Researcher: The target is a transposase from Pseudomonadota: MPNLIIGLDIAKNIFQVYGTNHRGVAIIKRKLRRNSVLKFFTTLEPALIGIEACHSAHYWARELTKLGHTVHLLPTQYVKPYCCRRKK
The starting binder is a nanobody, numbered sequentially along its chain: QVQLVESGGGLVQAGGSLRLSCAASGFTVSTNINGWYRQAPGKQRELVAAIIPDSFANYADFVKGRFTISRGNAKNTVYLQMNSLSVEDTAVYYCATRIRKGGPYPYEFYWGQGTQVTVSS

Modeller: None of these binders has been made or tested, so every structure and outcome is a prediction.

Researcher: The first mutant changes binder Asn58 to Tyr and Arg100 to Ile. Is the effect on affinity positive, negative, or null?

Modeller: Negative, by prediction. Asn58, in CDR2, hydrogen-bonds to target Arg30 and Thr43 and rests against Phe40, while Arg100, in CDR3, only grazes target Lys66. The mutant has no reliable pose. Tyrosine may be too bulky for asparagine's niche, but the two effects cannot be separated.

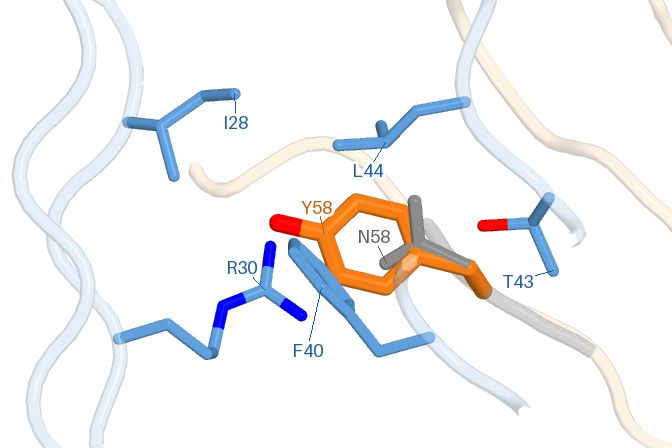
Asn58 to Tyr is overlaid on the earlier pose, with the old side chain gray, the new one orange, and target residues including Arg30, Phe40 and Thr43 blue. Dashes in these pictures mark polar contacts in a single prediction; the description keeps to bonds found in a majority of the models.

Researcher: Do Ser55 to Gly and Ala57 to Thr improve affinity?

Modeller: Yes, predicted affinity improves, and this mutant becomes the running best. Neither CDR2 position touches the target steadily before or after, so contacts do not explain the gain. An effect on loop shape is possible, since glycine permits unusual backbone angles.

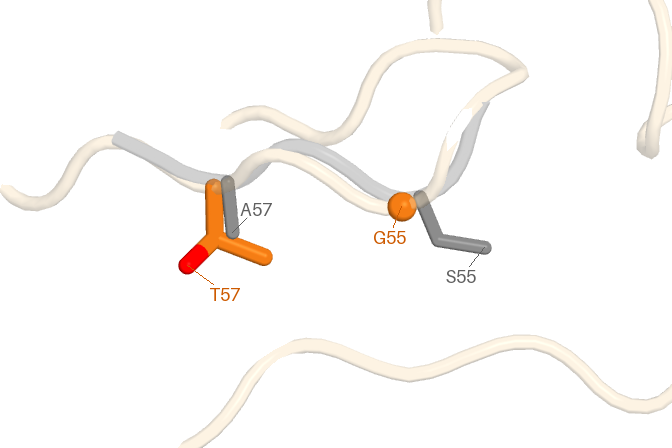
Ser55 to Gly and Ala57 to Thr are shown, with no target residue near enough to draw.

Researcher: Does Phe56 to Ile help or hurt?

Modeller: It hurts predicted binding badly. This CDR2 ring lies against Lys39, Phe40 and Thr43 on a target helix, and with isoleucine the binder cannot be placed confidently. A smaller, branched side chain probably cannot cover the same surface.

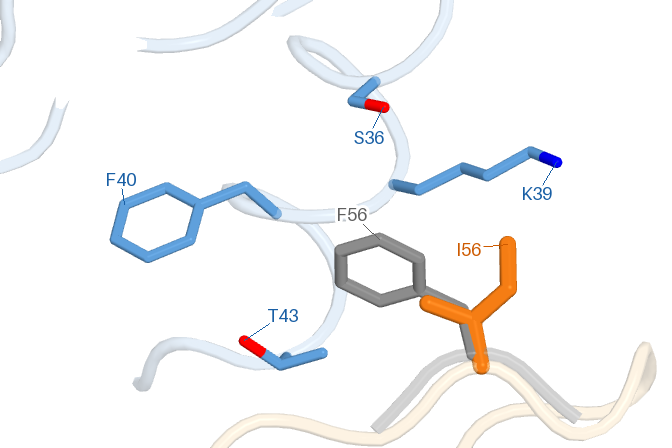
Phe56 to Ile is overlaid on the earlier pose beside target Lys39, Phe40 and Thr43.

Researcher: Is the effect of Ile52 to Gln, Arg100 to Tyr and Phe109 to Tyr positive, negative, or null?

Modeller: Strongly negative in the model, with no dependable pose. Ile52, in CDR2, nestles against target Lys39, Thr42 and Thr43, and Phe109, in CDR3, against target Glu45 and Pro46. Polar glutamine may spoil the helix packing, though either tyrosine could contribute.

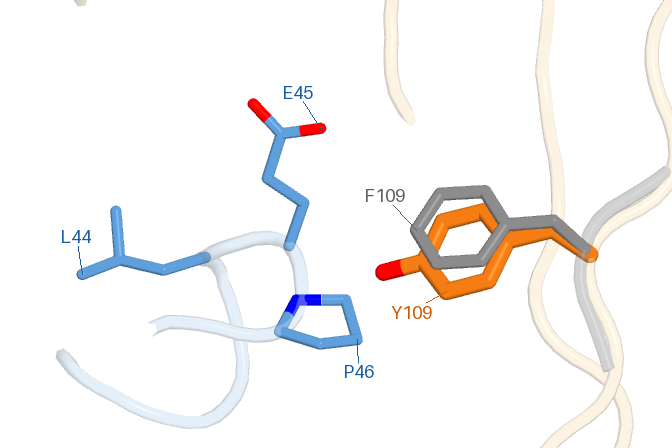
Phe109 to Tyr is overlaid on the earlier pose beside target Leu44, Glu45 and Pro46.

Researcher: Can you tell me whether Phe56 to Leu with Phe109 to Asn improves affinity?

Modeller: No, predicted affinity drops sharply, and no convincing pose remains. The binder gives up two rings, one on the target helix and one on the following loop. Leucine may share isoleucine's shortcoming at position 56, but this mutant does not isolate it.

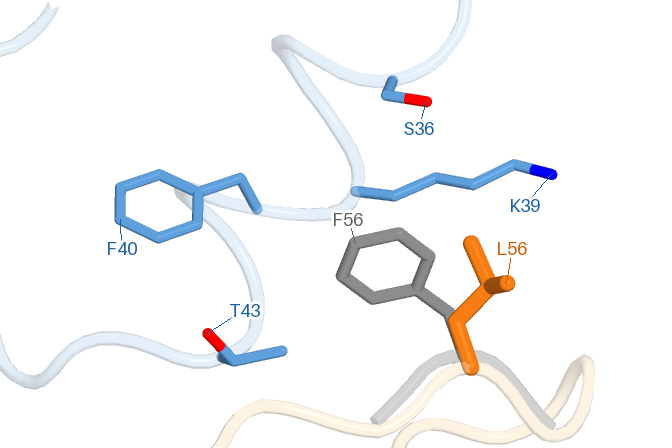
Phe56 to Leu is overlaid on the earlier pose beside target Lys39, Phe40 and Thr43.

Researcher: Do Phe56 to Trp, Pro106 to Thr and Phe109 to Arg help or hurt?

Modeller: They hurt modelled binding. Tryptophan keeps the helix contacts and adds target Ser36. Arg109 trades packing for a salt bridge to target Glu45, which also gains a hydrogen bond from binder Tyr37. However, binder Ile52 loses target Thr43, and position 106 loses its faint touch on target Gly68. The larger ring may displace its neighbour, so added contacts need not mean a better fit.

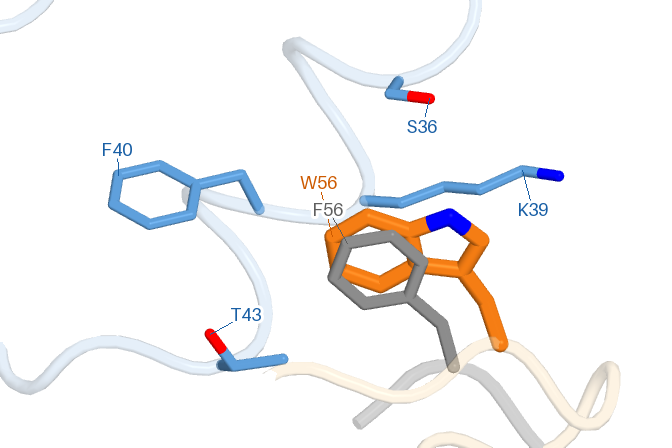
Phe56 to Trp is shown with target Ser36, Lys39, Phe40 and Thr43.

Researcher: Is Arg98 to Gln positive, negative, or null for affinity?

Modeller: Strongly negative, as computed. Arg98, in CDR3, hydrogen-bonds to the backbone of target Thr42, Thr43 and Leu44, where the helix ends. Exposed carbonyls at a helix end suit a long, positive donor. Glutamine, shorter and neutral, probably cannot stand in, and it yields no reliable pose.

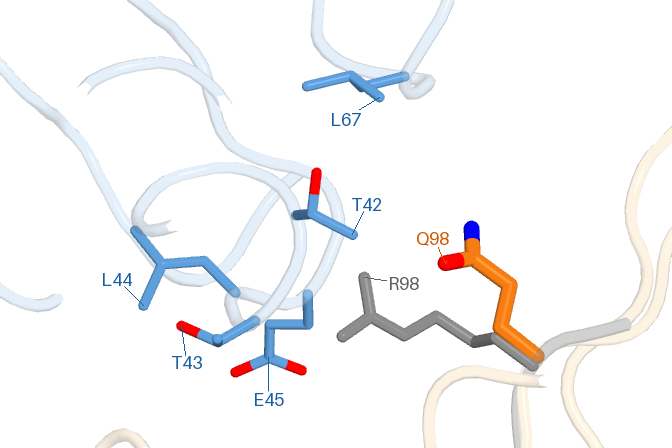
Arg98 to Gln is overlaid on the earlier pose beside target Thr42, Thr43 and Leu44.

Researcher: Does affinity improve with Asp54 to Lys, Arg98 to Tyr and Tyr105 to Ala?

Modeller: No, predicted affinity falls steeply, and the pose is uncertain. Asp54, in CDR2, forms a salt bridge with target Lys39, which lysine would likely repel. The binder also loses Arg98 and a CDR3 ring that brushes target Lys66, so no single substitution takes the blame.

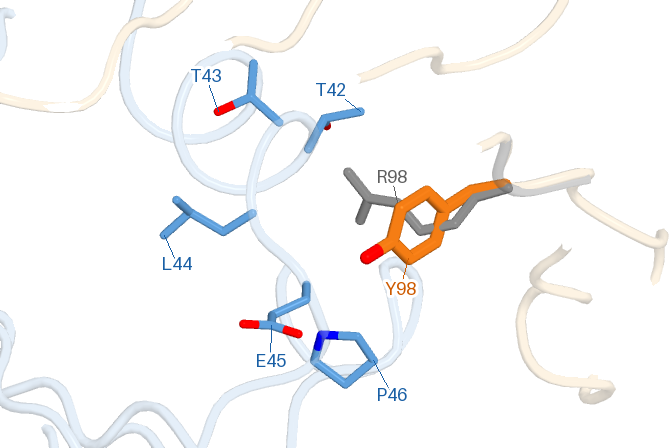
Arg98 to Tyr is overlaid on the earlier pose beside target Thr42 through Pro46.

Researcher: Do Asp54 to Glu, Asn58 to Leu and Tyr107 to Leu help or hurt?

Modeller: They hurt greatly in the prediction, leaving no trustworthy pose. Leucine cannot make Asn58's side-chain hydrogen bonds, a plausible cost near target Arg30 and Thr43. The longer acid facing target Lys39 could also matter, as could removing the CDR3 ring that leans on target Leu67.

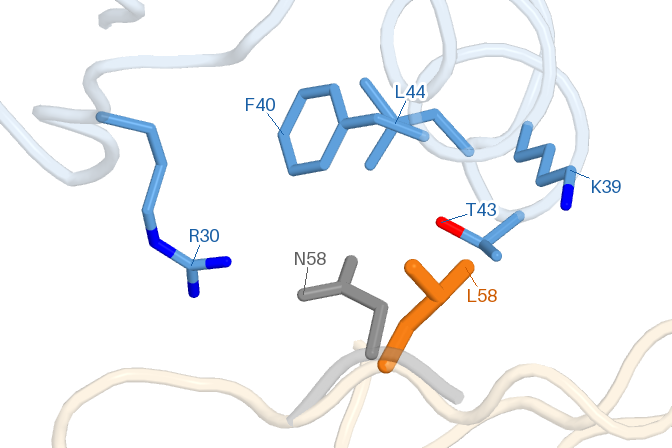
Asn58 to Leu is overlaid on the earlier pose beside target Arg30, Phe40 and Thr43.

Researcher: Is the effect of Pro104 to Leu positive, negative, or null?

Modeller: About null for predicted affinity. This CDR3 proline only skims target Lys66, and leucine makes no lasting contact, so little seems at stake. The running best keeps proline.

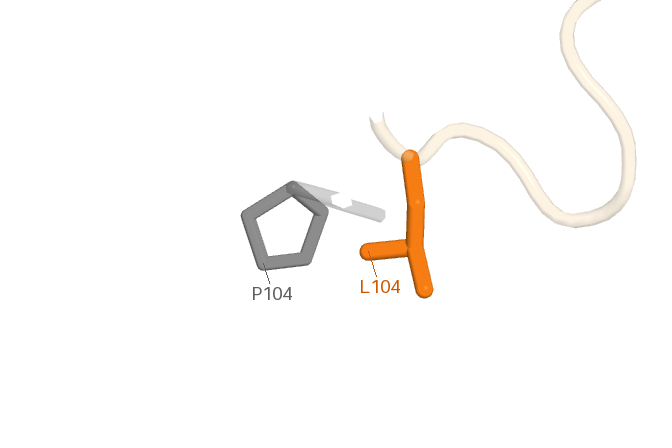
Pro104 to Leu is shown with the old binder overlaid on the new pose and no target residue near enough to draw.

Researcher: Does Arg100 to Asp improve affinity?

Modeller: Yes, computed affinity improves, and Asp100 joins Gly55 and Thr57 in the running best. Arginine just reaches target Lys66, placing two positive charges near each other. Aspartate makes no steady contact, so the benefit may be relief of repulsion or a longer-range attraction.

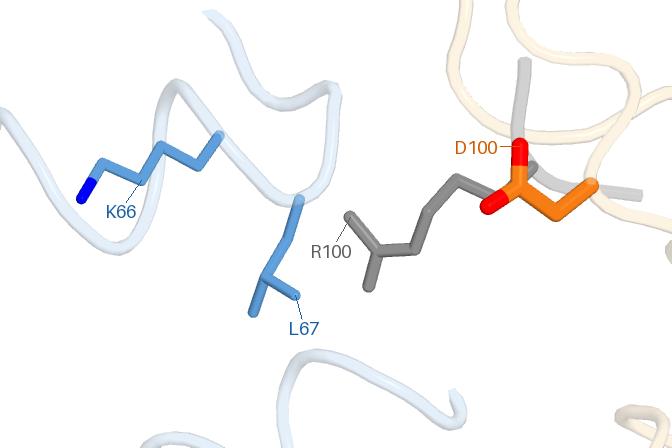
Arg100 to Asp is shown with target Lys66 and Leu67.

Researcher: Do Ile52 to Leu, Pro104 to Ser and Phe109 to Lys help or hurt?

Modeller: They help predicted binding, and all three enter the running best. Leu52 keeps the packing against target Lys39, Thr42 and Thr43, while Ser104 has no steady partner. Lys109 lies along target Glu45 as phenylalanine does, and adds a salt bridge. Elsewhere, binder Gln44 gains a hydrogen bond to target Asn3 and binder Tyr105 settles against target Gly68, though binder Ile33 loosens from target Thr42. The salt bridge is a plausible cause, but it is not isolated.

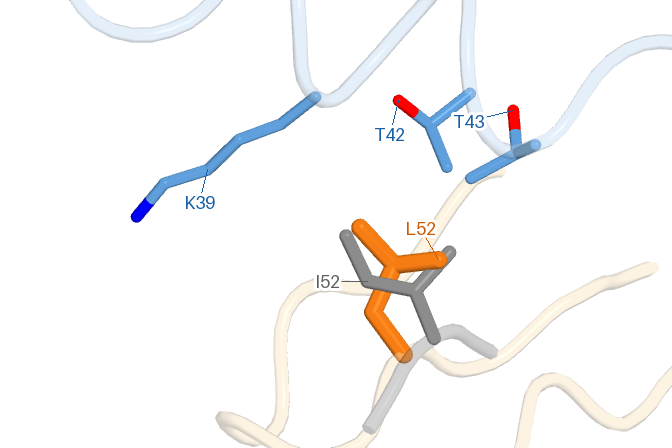
Ile52 to Leu is shown with target Lys39, Thr42 and Thr43.

Researcher: Are Leu52 to Phe, Thr57 to Ala and Lys109 to Gln together positive, negative, or null?

Modeller: Negative in the model, and the binder docks differently. Phe52 sits against target Leu48 and His72 instead of the helix. Gln109 lacks the salt bridge and only brushes target Tyr18, Thr20 and Gly24, while position 57 still has no steady contact. Extra bulk and lost charge may both disfavor the earlier pose.

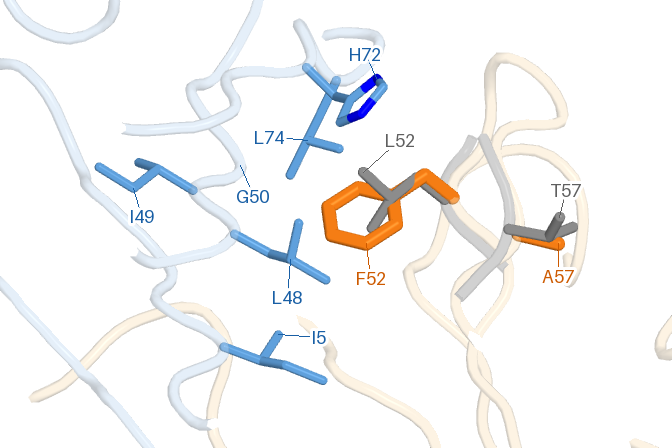
Leu52 to Phe and Thr57 to Ala are shown with target Leu48 and His72, the old binder overlaid on the new pose.

Researcher: Can you tell me whether Tyr105 to Leu with Lys109 to Arg improves affinity?

Modeller: No, expected affinity drops. Tyr105 covers target Pro46, Leu67 and Gly68, whereas leucine merely grazes target Lys66 and Gly68. Arginine preserves the salt bridge to target Glu45 but not the packing. Lost surface contact at either position could explain the decline.

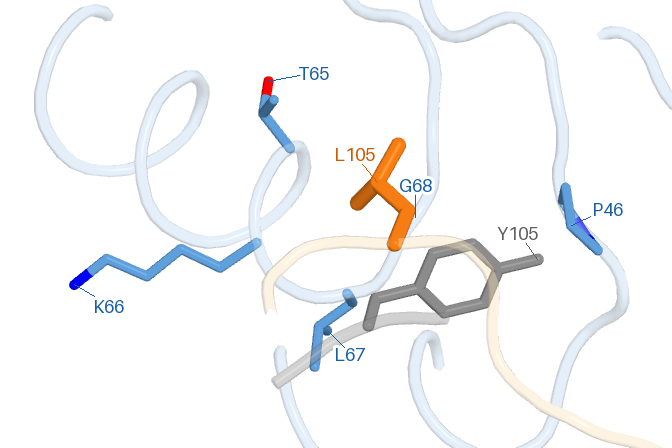
Tyr105 to Leu is shown with target Pro46, Lys66, Leu67 and Gly68.

Researcher: Do Ile33 to Gln and Tyr105 to Glu help or hurt?

Modeller: They hurt predicted binding severely, with no credible pose. Ile33, in CDR1, now hardly reaches target Thr42, so the likelier cause is a charge replacing the ring over nonpolar target Pro46 and Leu67. The glutamine may still contribute.

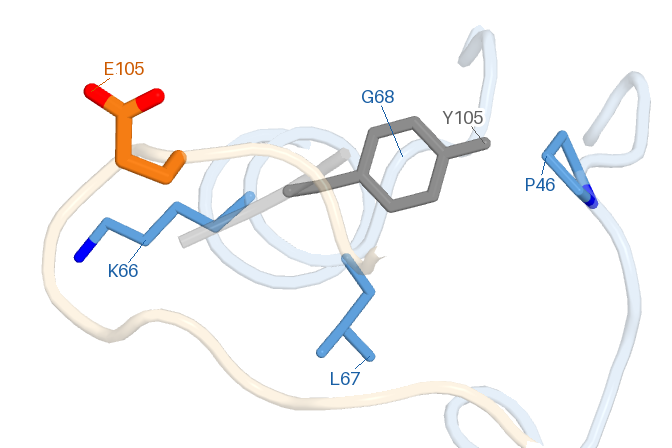
Tyr105 to Glu is overlaid on the earlier pose beside target Pro46, Leu67 and Gly68.

Researcher: Is the effect of Leu52 to Phe, Asp100 to Arg and Lys109 to Gln positive, negative, or null?

Modeller: Strongly negative, by prediction. The binder again shifts, with Phe52 on target Leu48 and His72 and Gln109 away from target Glu45. Arg100 now contacts target Gln77 and forms a salt bridge with target Glu52, which apparently does not compensate. The steeper fall than in the other Phe52 mutant fits a preference for Asp100, although the two also differ at position 57.

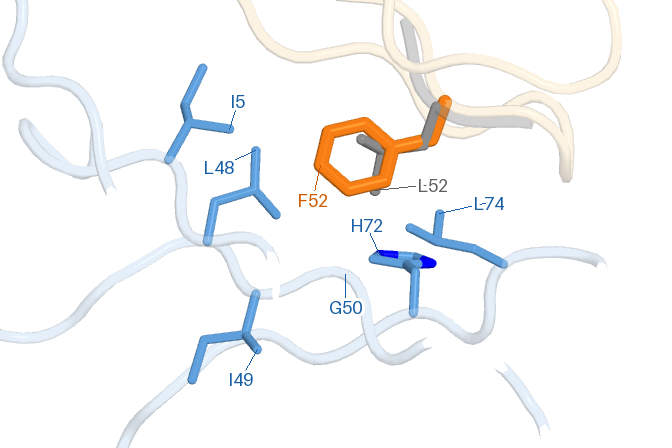
Leu52 to Phe is shown with target Leu48 and His72, the old binder overlaid on the new pose.

Researcher: Which design is best overall?

Modeller: The one carrying Ile52 to Leu, Ser55 to Gly, Ala57 to Thr, Arg100 to Asp, Pro104 to Ser and Phe109 to Lys. It is predicted to bind far better than the start, with moderate confidence in its interface. Its sequence is: QVQLVESGGGLVQAGGSLRLSCAASGFTVSTNINGWYRQAPGKQRELVAAILPDGFTNYADFVKGRFTISRGNAKNTVYLQMNSLSVEDTAVYYCATRIDKGGSYPYEKYWGQGTQVTVSS

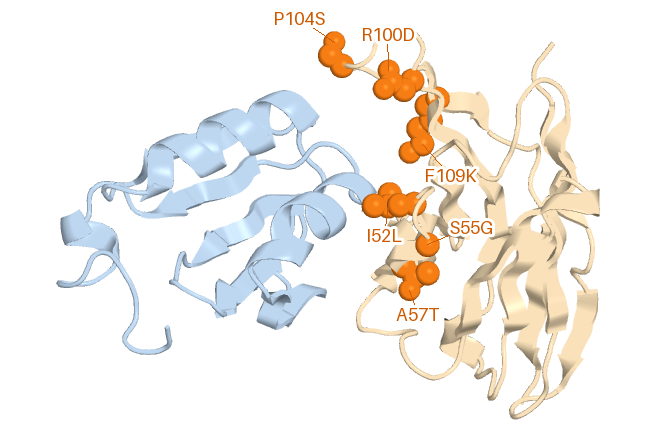
The whole final complex is shown with the target pale blue, the binder pale orange, and side chains that differ from the start as orange spheres.

Researcher: What does this target want from a binder?

Modeller: The predictions favor a close fit to the target helix from Lys39 to Thr43. Single substitutions support the binder's Phe56 ring on that helix, Arg98 bonding to the backbone at its end, and aspartate over arginine at position 100, near target Lys66.

Less directly, combined substitutions favor an aliphatic residue at binder position 52, Asp54 opposite target Lys39, and small, polar Asn58 between target Arg30 and Thr43. They also favor Tyr105 over target Pro46 and Leu67, Lys109 along target Glu45, and the binder's Gly55 and Thr57 pair. Framework Tyr37, Gln44 and Asp61 add modelled polar contacts, though none is varied.

The predictions argue against shrinking binder Phe56 or shortening and neutralizing Arg98. More tentatively, they disfavor polar or aromatic residues at position 52, a positive charge at 54, larger hydrophobic residues at 58, and losing the ring at 105.